# Reshaping a nanobody against a helical DUF2508 surface

The nanobody covered a mostly helical face of a DUF2508 domain-containing protein from Bacillota. Two helical stretches, joined by a short loop, presented hydrophobic side chains among acidic and other polar ones.

Target sequence: MAKKCNGDRPKKDDKSILKEIEEAKEELQIAEKAFQWAKNEPEEIDAAIARLEAAMIRYNVLIRKAKDMGIKKEIWPQ

Starting nanobody: QVQLVESGGGLVQPGGSLRLSCAASGSIFGLLLMGWYRQAPGEQRESVASMFALGGTNYADSVKGRFTISRDNAKNTVALQMNSLKPEDTAVYYCHAVYLETGGRQYYWGQGTQVTVSS

In silico complex, binder last:
Amino acid sequence: MAKKCNGDRPKKDDKSILKEIEEAKEELQIAEKAFQWAKNEPEEIDAAIARLEAAMIRYNVLIRKAKDMGIKKEIWPQ
Amino acid sequence: QVQLVESGGGLVQPGGSLRLSCAASGSIFGLLLMGWYRQAPGEQRESVASMFALGGTNYADSVKGRFTISRDNAKNTVALQMNSLKPEDTAVYYCHAVYLETGGRQYYWGQGTQVTVSS
């Protein structure tokens, strides 16, 4: 990241959190698909649930952070 | 706390259809998945079908193409459409749900509804 004067605040900070949210949403979808491909075995099902839980926690943290930063989006989940 | 109430079980002839329904009461926040397990006498409980919060699904190989899980978020219900039923589908069917609550994952089970497929 190049050094700049404060008068040129990069829009990158807002776009960075939005990009993280999209990545977390993609991880939720990947965890969901991993469950779909799991064998119908108790241990594989439990592992898929744990993965989904972790992805949901991260998604929720990022959504809260964006809301605390005052970022508005028409499709915020609520 | 969440309570799950199943309905729709019964006696049906081979090749018939049934639709199971499960209503969740209480908080709906934090849902990770809802689904159906079944248990025949003397057998272990097995997963039948599951639907994740984002709409993805998983089915046991023995029911693929015959059973369809669906969810009505407005009524906080999940349903299992069971077509082309076979005697080996005879079991008690349990609704289950997994929620992310304060303190971690919480698992909920209904009391079960009997499905009997017999001529």
């Amino acid at each position: 990241m190049a050094k700049k004067c404060n008068g040129d605040r990069p829009k990158k900070d807002d776009k960075s959190i939005l990009k993280e949210i999209e990545e977390a949403k993609e991880e939720l979808q990947i965890a969901e698909k991993a469950f779909q491909w799991a064998k119908n075995e108790p241990e594989e099902i439990d592992a898929a649930i744990a993965r989904l839980e972790a992805a949901m926690i991260r998604y929720n943290v990022l959504i809260r952070k964006a809301k605390d930063m005052g970022i508005k989006k028409e499709i915020w989940p609520q | 706390q969440v309570q799950l109430v199943e309905s729709g079980g019964g006696l049906v002839q081979p090749g018939g259809s049934l639709r199971l329904s499960c209503a969740a009461s209480g908080s709906i926040f934090g849902l990770l998945l809802m689904g159906w397990y079944r248990q025949a006498p003397g057998e272990q409980r097995e997963s039948v079908a599951s639907m994740f919060a984002l709409g993805g699904t998983n089915y046991a190989d023995s029911v693929k193409g015959r059973f369809t899980i669906s969810r009505d978020n407005a009524k906080n219900t999940v349903a299992l459409q069971m077509n082309s039923l076979k005697p080996e589908d005879t079991a008690v069917y349990y609704c289950h749900a997994v929620y992310l609550e304060t303190g971690g994952r919480q698992y909920y089970w209904g009391q079960g509804t009997q499905v009997t497929v017999s001529s």

All structures and binding effects here were computed, and none was tested in the laboratory. Numbering is sequential along each chain and follows no antibody scheme. Every mutation was in the binder, and each mutant was built on the best design so far.

## The CDR2 flank and CDR3

The first mutant changed phenylalanine 29 to serine, leucine 31 to isoleucine, asparagine 58 to threonine and tyrosine 107 to tryptophan. The first two had no steady contacts, Asn58 lay against target Phe35 and Gln36, and Tyr107 hydrogen-bonded to target Asp46 and touched Ile49. In terms of predicted binding, these mutations made the binder superior to the start, and they were kept. Thr58 retained only target Gln36, while Trp107 covered target Ile45 and Ile49, perhaps burying more hydrophobic surface.

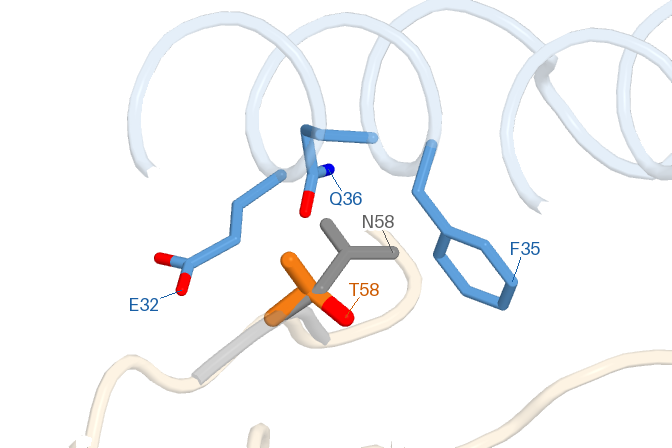
Asparagine 58 (gray) to threonine (orange), with target Glu32, Phe35 and Gln36 (blue). These views use one predicted model apiece and draw its polar contacts as dashes; the text follows the consensus of the predictions, so the two can differ.

Next came glycine 56 to proline, leucine 100 to valine and arginine 105 to tyrosine. Gly56 grazed target Glu32, Leu100 rested on target Glu53, Met56 and Ile57, and Arg105 formed salt bridges with target Asp46 and Glu53. Upon mutation, the complex was predicted to form far less readily. No reliable pose emerged, possibly because tyrosine cannot pair with acids as arginine does.

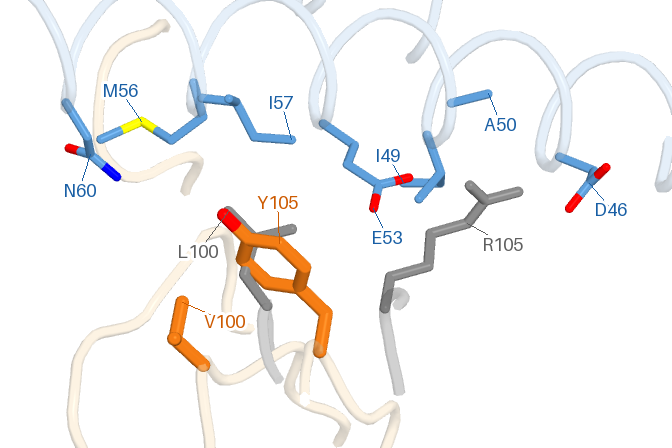
Arginine 105 to tyrosine and leucine 100 to valine, near target Asp46, Glu53 and Met56.

Leucine 33 to valine and serine 50 to proline, both beside target Phe35, accompanied glycine 56 to glutamine and leucine 100 to arginine. This mutant was expected to bind far less tightly than the best design so far. Its placement was uncertain, but proline may have distorted a strand, and arginine may have suited target Met56 and Ile57 poorly.

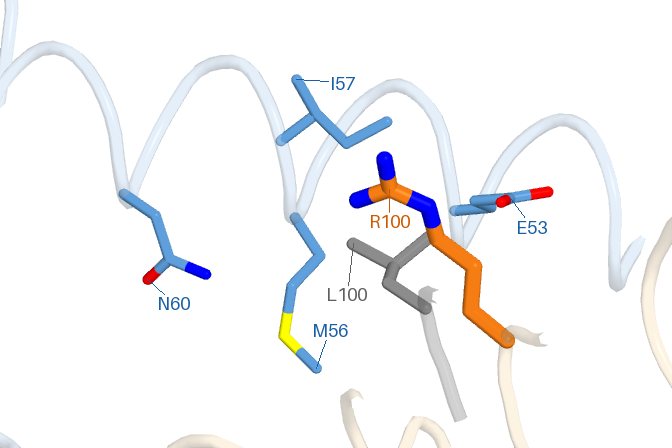
Leucine 100 to arginine, near target Glu53, Met56 and Ile57.

## The hydrophobic center and its acidic border

Another mutant combined leucine 32 to aspartate, leucine 33 to tyrosine, phenylalanine 52 to leucine and arginine 105 to histidine. Leu32 had touched target Leu52, Glu53 and Met56, and Phe52 had touched target Glu32, Phe35 and Leu52. For modeled binding, the set was far inferior and gave no dependable pose. Adding an acid near target Glu53 while removing its arginine partner plausibly caused repulsion.

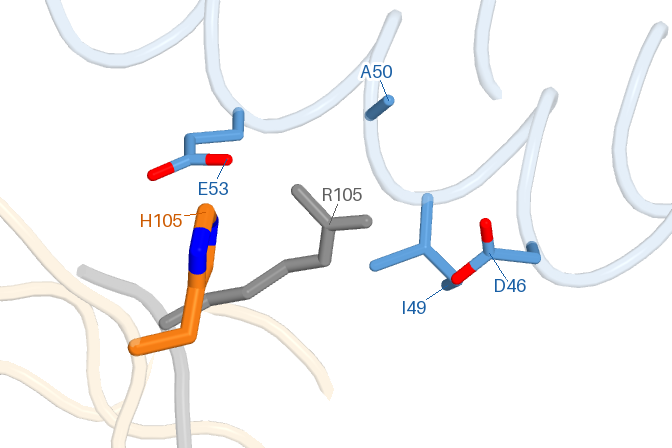
Arginine 105 to histidine, near target Asp46 and Glu53.

Leucine 33 to valine and threonine 58 to asparagine, at target Phe35 and Gln36 respectively, joined arginine 105 to tryptophan and tryptophan 107 to arginine, both over target Ile49. The modeled complex formed less readily. Trp105 lay on target Asp46 and Ile49, and Arg107 on target Ile45. The lost CDR3 salt bridges probably mattered, as perhaps did another lost between binder Asp61 and target Lys39.

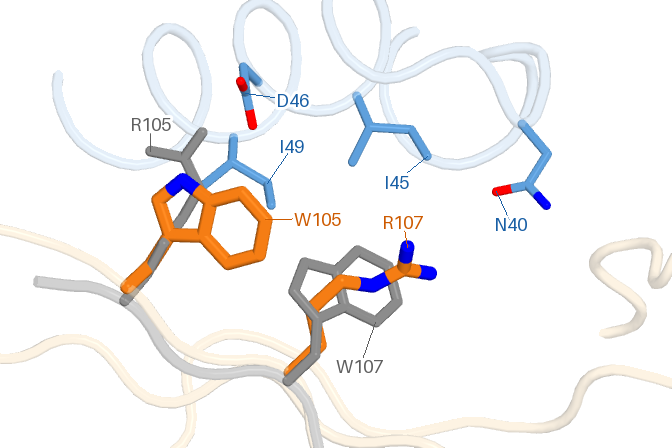
Arginine 105 to tryptophan and tryptophan 107 to arginine, near target Ile45, Asp46 and Ile49.

Leucine 32 to arginine, serine 50 to alanine, leucine 54 to glycine and leucine 100 to arginine followed. Leu54 had reached target Leu28, Tyr59 and Pro77. The mutant was predicted to bind much less tightly and could not be placed reliably. Removing three leucines likely stripped away much of the hydrophobic contact.

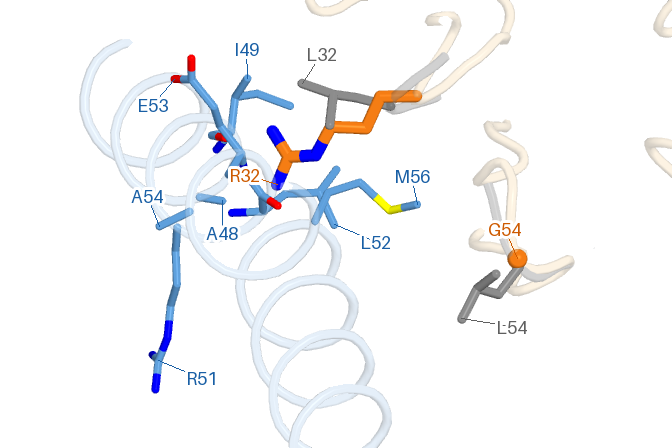
Leucine 32 to arginine and leucine 54 to glycine, with target Leu52, Glu53 and Met56.

The next mutations were leucine 33 to glutamate, serine 50 to glycine, tyrosine 59 to lysine and glycine 104 to serine. Leu33 had touched target Phe35, binder Tyr59 had a backbone hydrogen bond to target Gln36, and Gly104 had brushed target Glu53. Computed binding was far inferior. The pose shifted, and Glu33 paired with target Lys39 while binder Asp61 lost that partner. Placing a charge against target Phe35 may have been costly, with no net salt bridge gained.

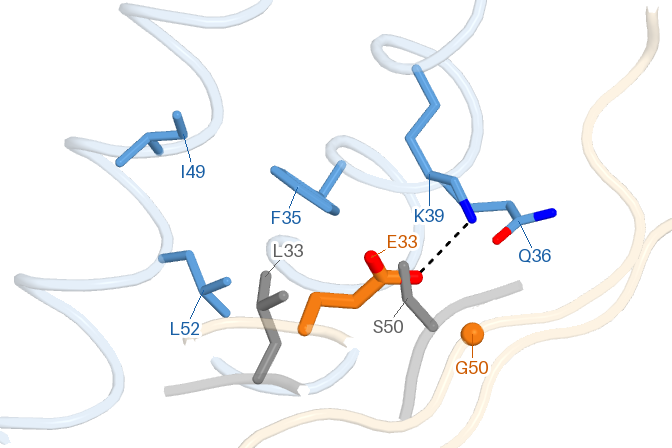
Leucine 33 to glutamate and serine 50 to glycine, near target Phe35, Gln36 and Lys39.

## CDR2 across the two helices

Phenylalanine 52 to lysine came with alanine 53 to isoleucine, valine 98 to phenylalanine and arginine 105 to asparagine. Ala53 had sat against target Met56, and Val98 had skimmed target Ile49. Upon these mutations, the complex was expected to form far less readily. No trustworthy pose resulted, though lysine seemed a poor match for target Phe35 and Leu52.

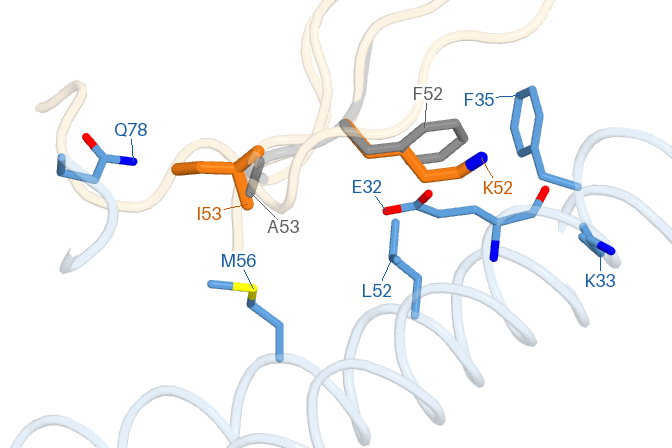
Phenylalanine 52 to lysine and alanine 53 to isoleucine, near target Glu32, Phe35 and Met56.

The same patch received an entirely hydrophobic set: leucine 33 to phenylalanine, phenylalanine 52 to isoleucine, alanine 53 to phenylalanine and valine 98 to leucine. This mutant was predicted to bind far less tightly. Its contacts were unresolved, but the added bulk may have crowded the interface, since hydrophobic groups must also fit in shape.

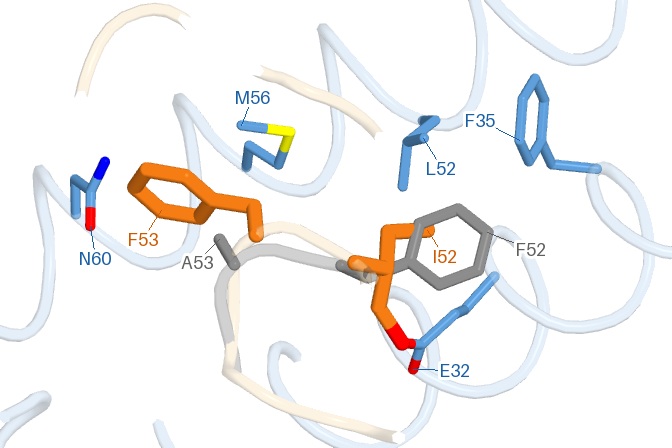
Phenylalanine 52 to isoleucine and alanine 53 to phenylalanine, near target Phe35, Leu52 and Met56.

Phenylalanine 52 to lysine returned with alanine 53 to tryptophan and leucine 100 to tyrosine, the latter two at contacts with target Met56. In predicted binding, the result was far inferior, with no settled pose. Two large rings near one methionine, or a buried lysine, could have been responsible.

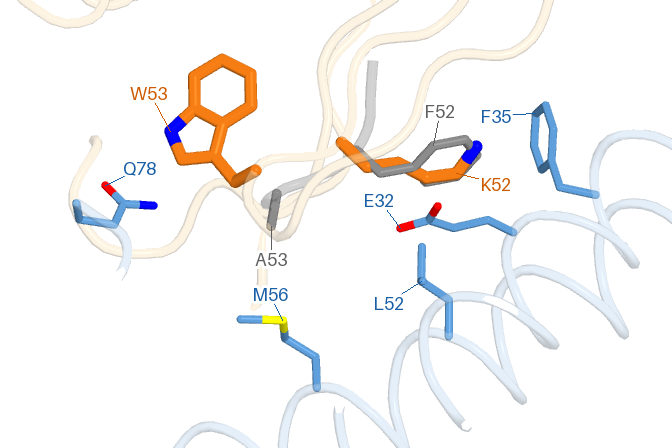
Phenylalanine 52 to lysine and alanine 53 to tryptophan, near target Glu32, Phe35 and Met56.

Phenylalanine 52 to isoleucine, leucine 54 to valine, leucine 100 to valine and tryptophan 107 to leucine altered contacts on both target helices. The complex formed much less readily in the calculation, and its geometry was uncertain. All four side chains shrank, possibly leaving gaps.

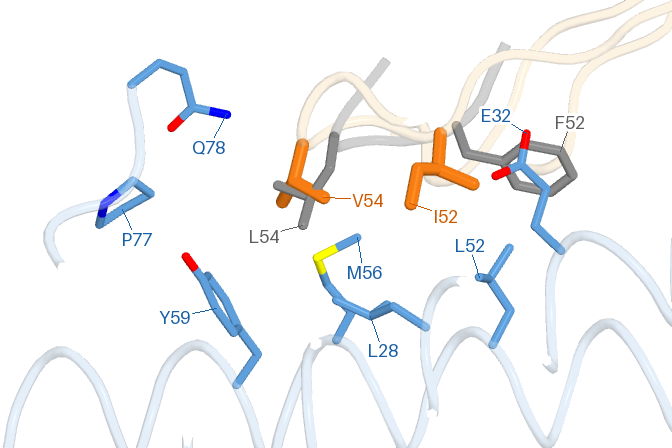
Leucine 54 to valine and phenylalanine 52 to isoleucine, near target Leu28, Glu32 and Leu52.

## CDR1 and its CDR2 neighbors

Leucine 32 to isoleucine, glycine 56 to serine and tyrosine 59 to leucine changed residues beside target Met56, Glu32 and Gln36, respectively. The mutant was expected to bind less tightly. Ser56 gained a hydrogen bond to target Glu32, but Ile32 no longer reached target Met56, and the backbone bond to target Gln36 and salt bridge to target Lys39 disappeared. Those losses presumably outweighed the gain.

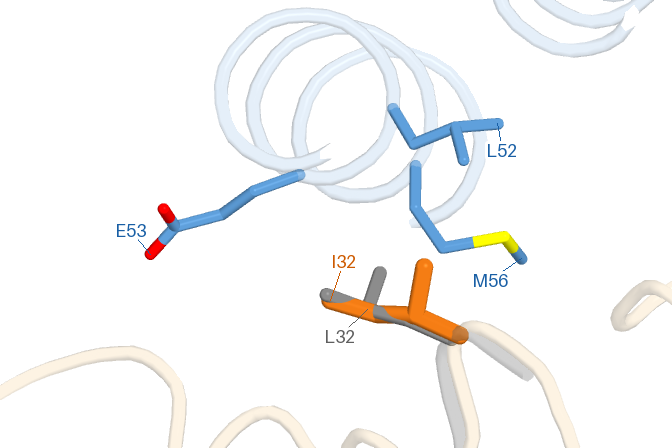
Leucine 32 to isoleucine, near target Leu52, Glu53 and Met56.

Leucine 32 to glycine and leucine 100 to isoleucine, both on target Glu53 and Met56, were combined with leucine 54 to arginine, near target Leu28. Modeled binding was far inferior, and no clear pose emerged. Glycine probably left a hole where the leucine had fitted.

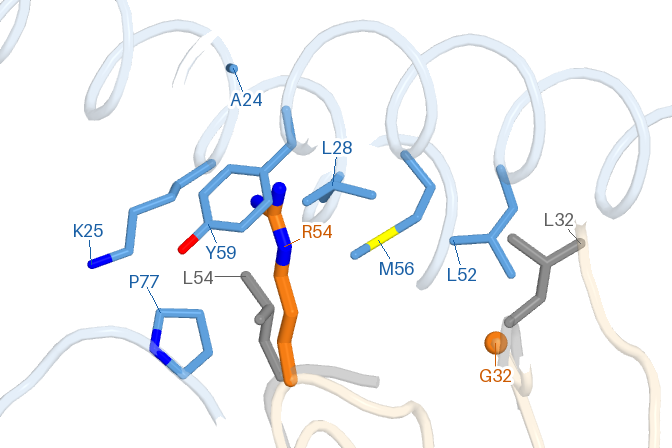
Leucine 54 to arginine and leucine 32 to glycine, with target Leu28, Leu52 and Met56.

Methionine 34 to glutamate, at a position without steady contacts, accompanied phenylalanine 52 to leucine and threonine 58 to asparagine, at target Phe35 and Gln36 respectively. The complex was predicted to form more readily, making this the best design so far. In a shifted pose, binder Leu52 kept the phenylalanine's three partners. Asn58 hydrogen-bonded to target Asn40 and the backbone of target Phe35 and Ala38, and binder Leu32 gained target Ile49. The mutations at 52 and 58 had each appeared in a losing mutant, so context probably mattered.

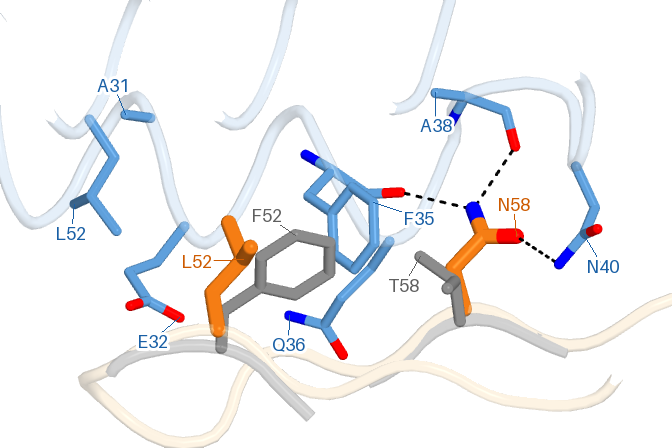
Phenylalanine 52 to leucine and threonine 58 to asparagine, near target Phe35, Ala38 and Asn40.

Onto that design went glycine 30 to valine, leucine 32 to arginine, leucine 33 to proline and leucine 100 to asparagine. Gly30 had no steady partner, while the leucines together covered target Ile49, Leu52, Glu53 and Met56. The mutant was expected to bind far less tightly. It lacked a reliable pose, plausibly because that hydrophobic cover was gone.

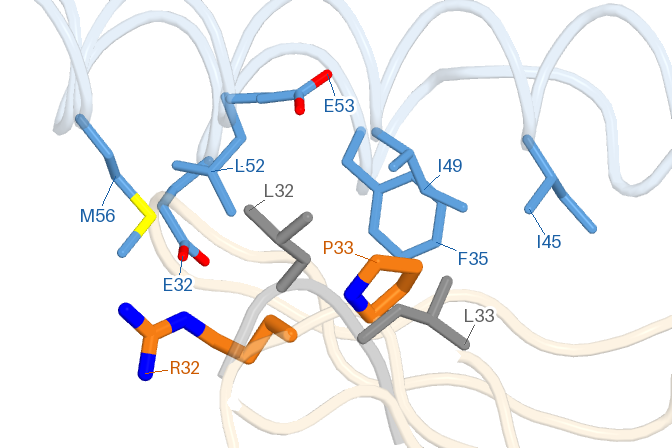
Leucine 32 to arginine and leucine 33 to proline, near target Ile49, Leu52 and Glu53.

## Around target Glu32 and Ile49

Leucine 33 to alanine and arginine 105 to tyrosine, both on target Ile49, joined glycine 56 to arginine and threonine 57 to alanine. Gly56 had a backbone hydrogen bond to target Glu32, and Thr57 had grazed target Phe35 and Gln36. Predicted binding was far inferior, with no credible pose. Losing the salt bridge to target Glu53 may have contributed.

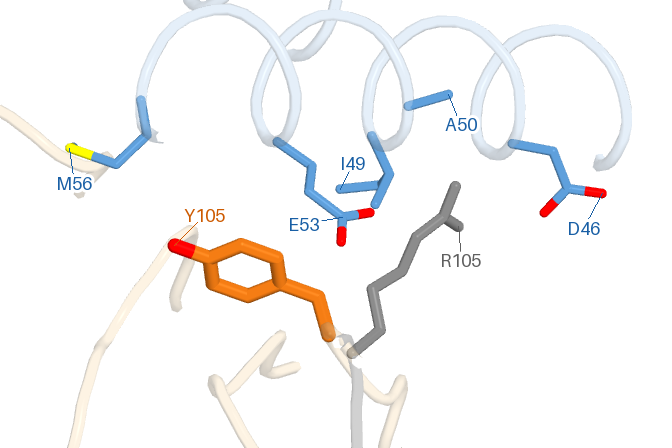
Arginine 105 to tyrosine, near target Ile49, Ala50 and Glu53.

Another mutant carried leucine 33 to tyrosine, glutamate 34 to methionine, alanine 53 to threonine and glycine 56 to alanine. Leu33 had touched target Ile49, and Ala53 and Gly56 had backbone hydrogen bonds to target Glu32. The modeled complex formed more readily, and all four mutations were kept. Both bonds survived, while Tyr33 added target Ile45, Thr53 reached target Met56, and Ala56 nestled against target Glu32 and Gln36. Modest enlargements probably filled spare room, although none was tested alone. Met34 made no steady contact.

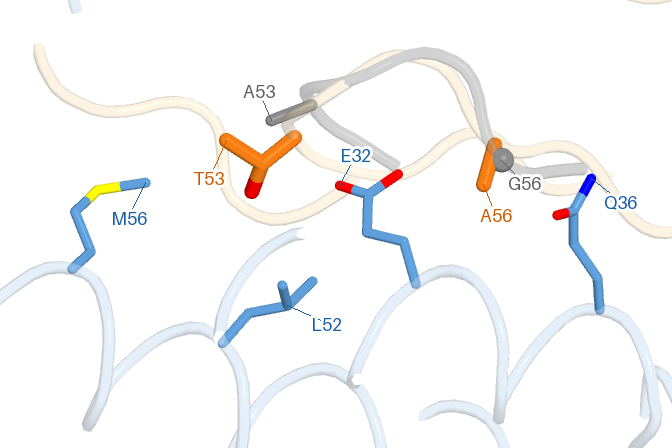
Glycine 56 to alanine and alanine 53 to threonine, near target Glu32, Gln36 and Met56.

Tyrosine 33 to valine, threonine 53 to alanine and alanine 56 to serine revisited those contacts, alongside tryptophan 107 to arginine at a position now without a steady partner. This mutant was predicted to bind far less tightly. Arg107 formed a salt bridge with target Asp46, but the other three lost target Ile45, Met56 and Gln36, respectively. The new charge pair apparently could not make up for the lost packing.

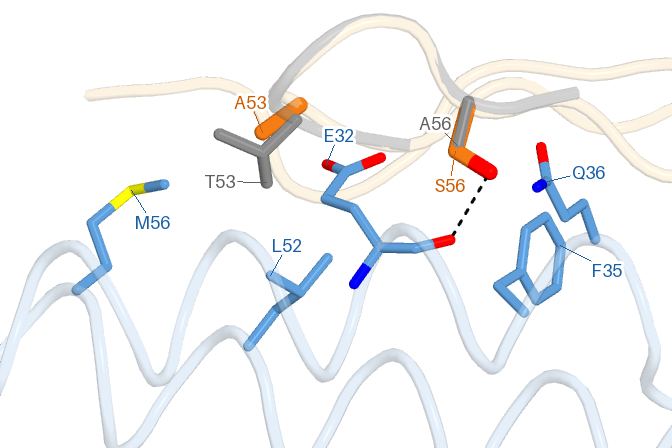
Alanine 56 to serine and threonine 53 to alanine, near target Glu32, Gln36 and Met56.

## The whole interface

The best design overall carried Ser29, Ile31, Tyr33, Leu52, Thr53, Ala56 and Trp107. It was predicted to bind far better than the start, with a confidently modeled interface.

Final nanobody: QVQLVESGGGLVQPGGSLRLSCAASGSISGILYMGWYRQAPGEQRESVASMLTLGATNYADSVKGRFTISRDNAKNTVALQMNSLKPEDTAVYYCHAVYLETGGRQWYWGQGTQVTVSS

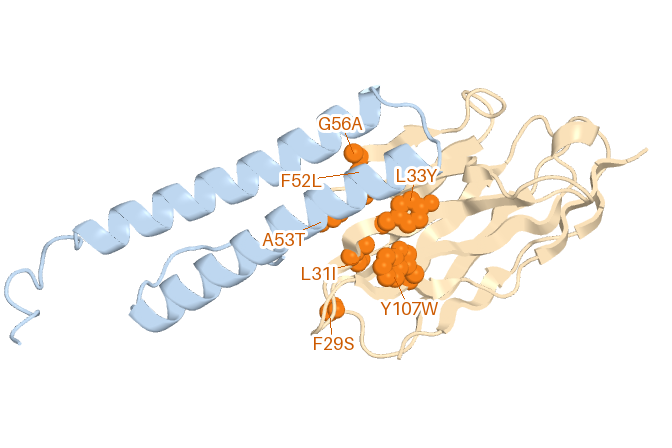
The final complex, with the target pale blue, the binder pale orange and side chains that differ from the start as orange spheres.

The predictions favored hydrophobic cover of the target helices, from binder leucines at 32, 52, 54 and 100, tyrosine at 33 and valine at 98. They favored compact threonine and alanine at 53 and 56, where the CDR2 backbone bonded to target Glu32. Polar anchors completed the interface: binder Ser47, Ser50 and Asn58 met target Asn40, binder Asp61 paired with target Lys39, and binder Arg105 with target Glu53.

The predictions disfavored mutants that replaced binder Leu32, Leu54, Leu100 or Arg105, put charges on the hydrophobic center, placed bulky residues at 53 or 56, or introduced prolines. Because mutations always came in groups, these preferences remained inferences about each position.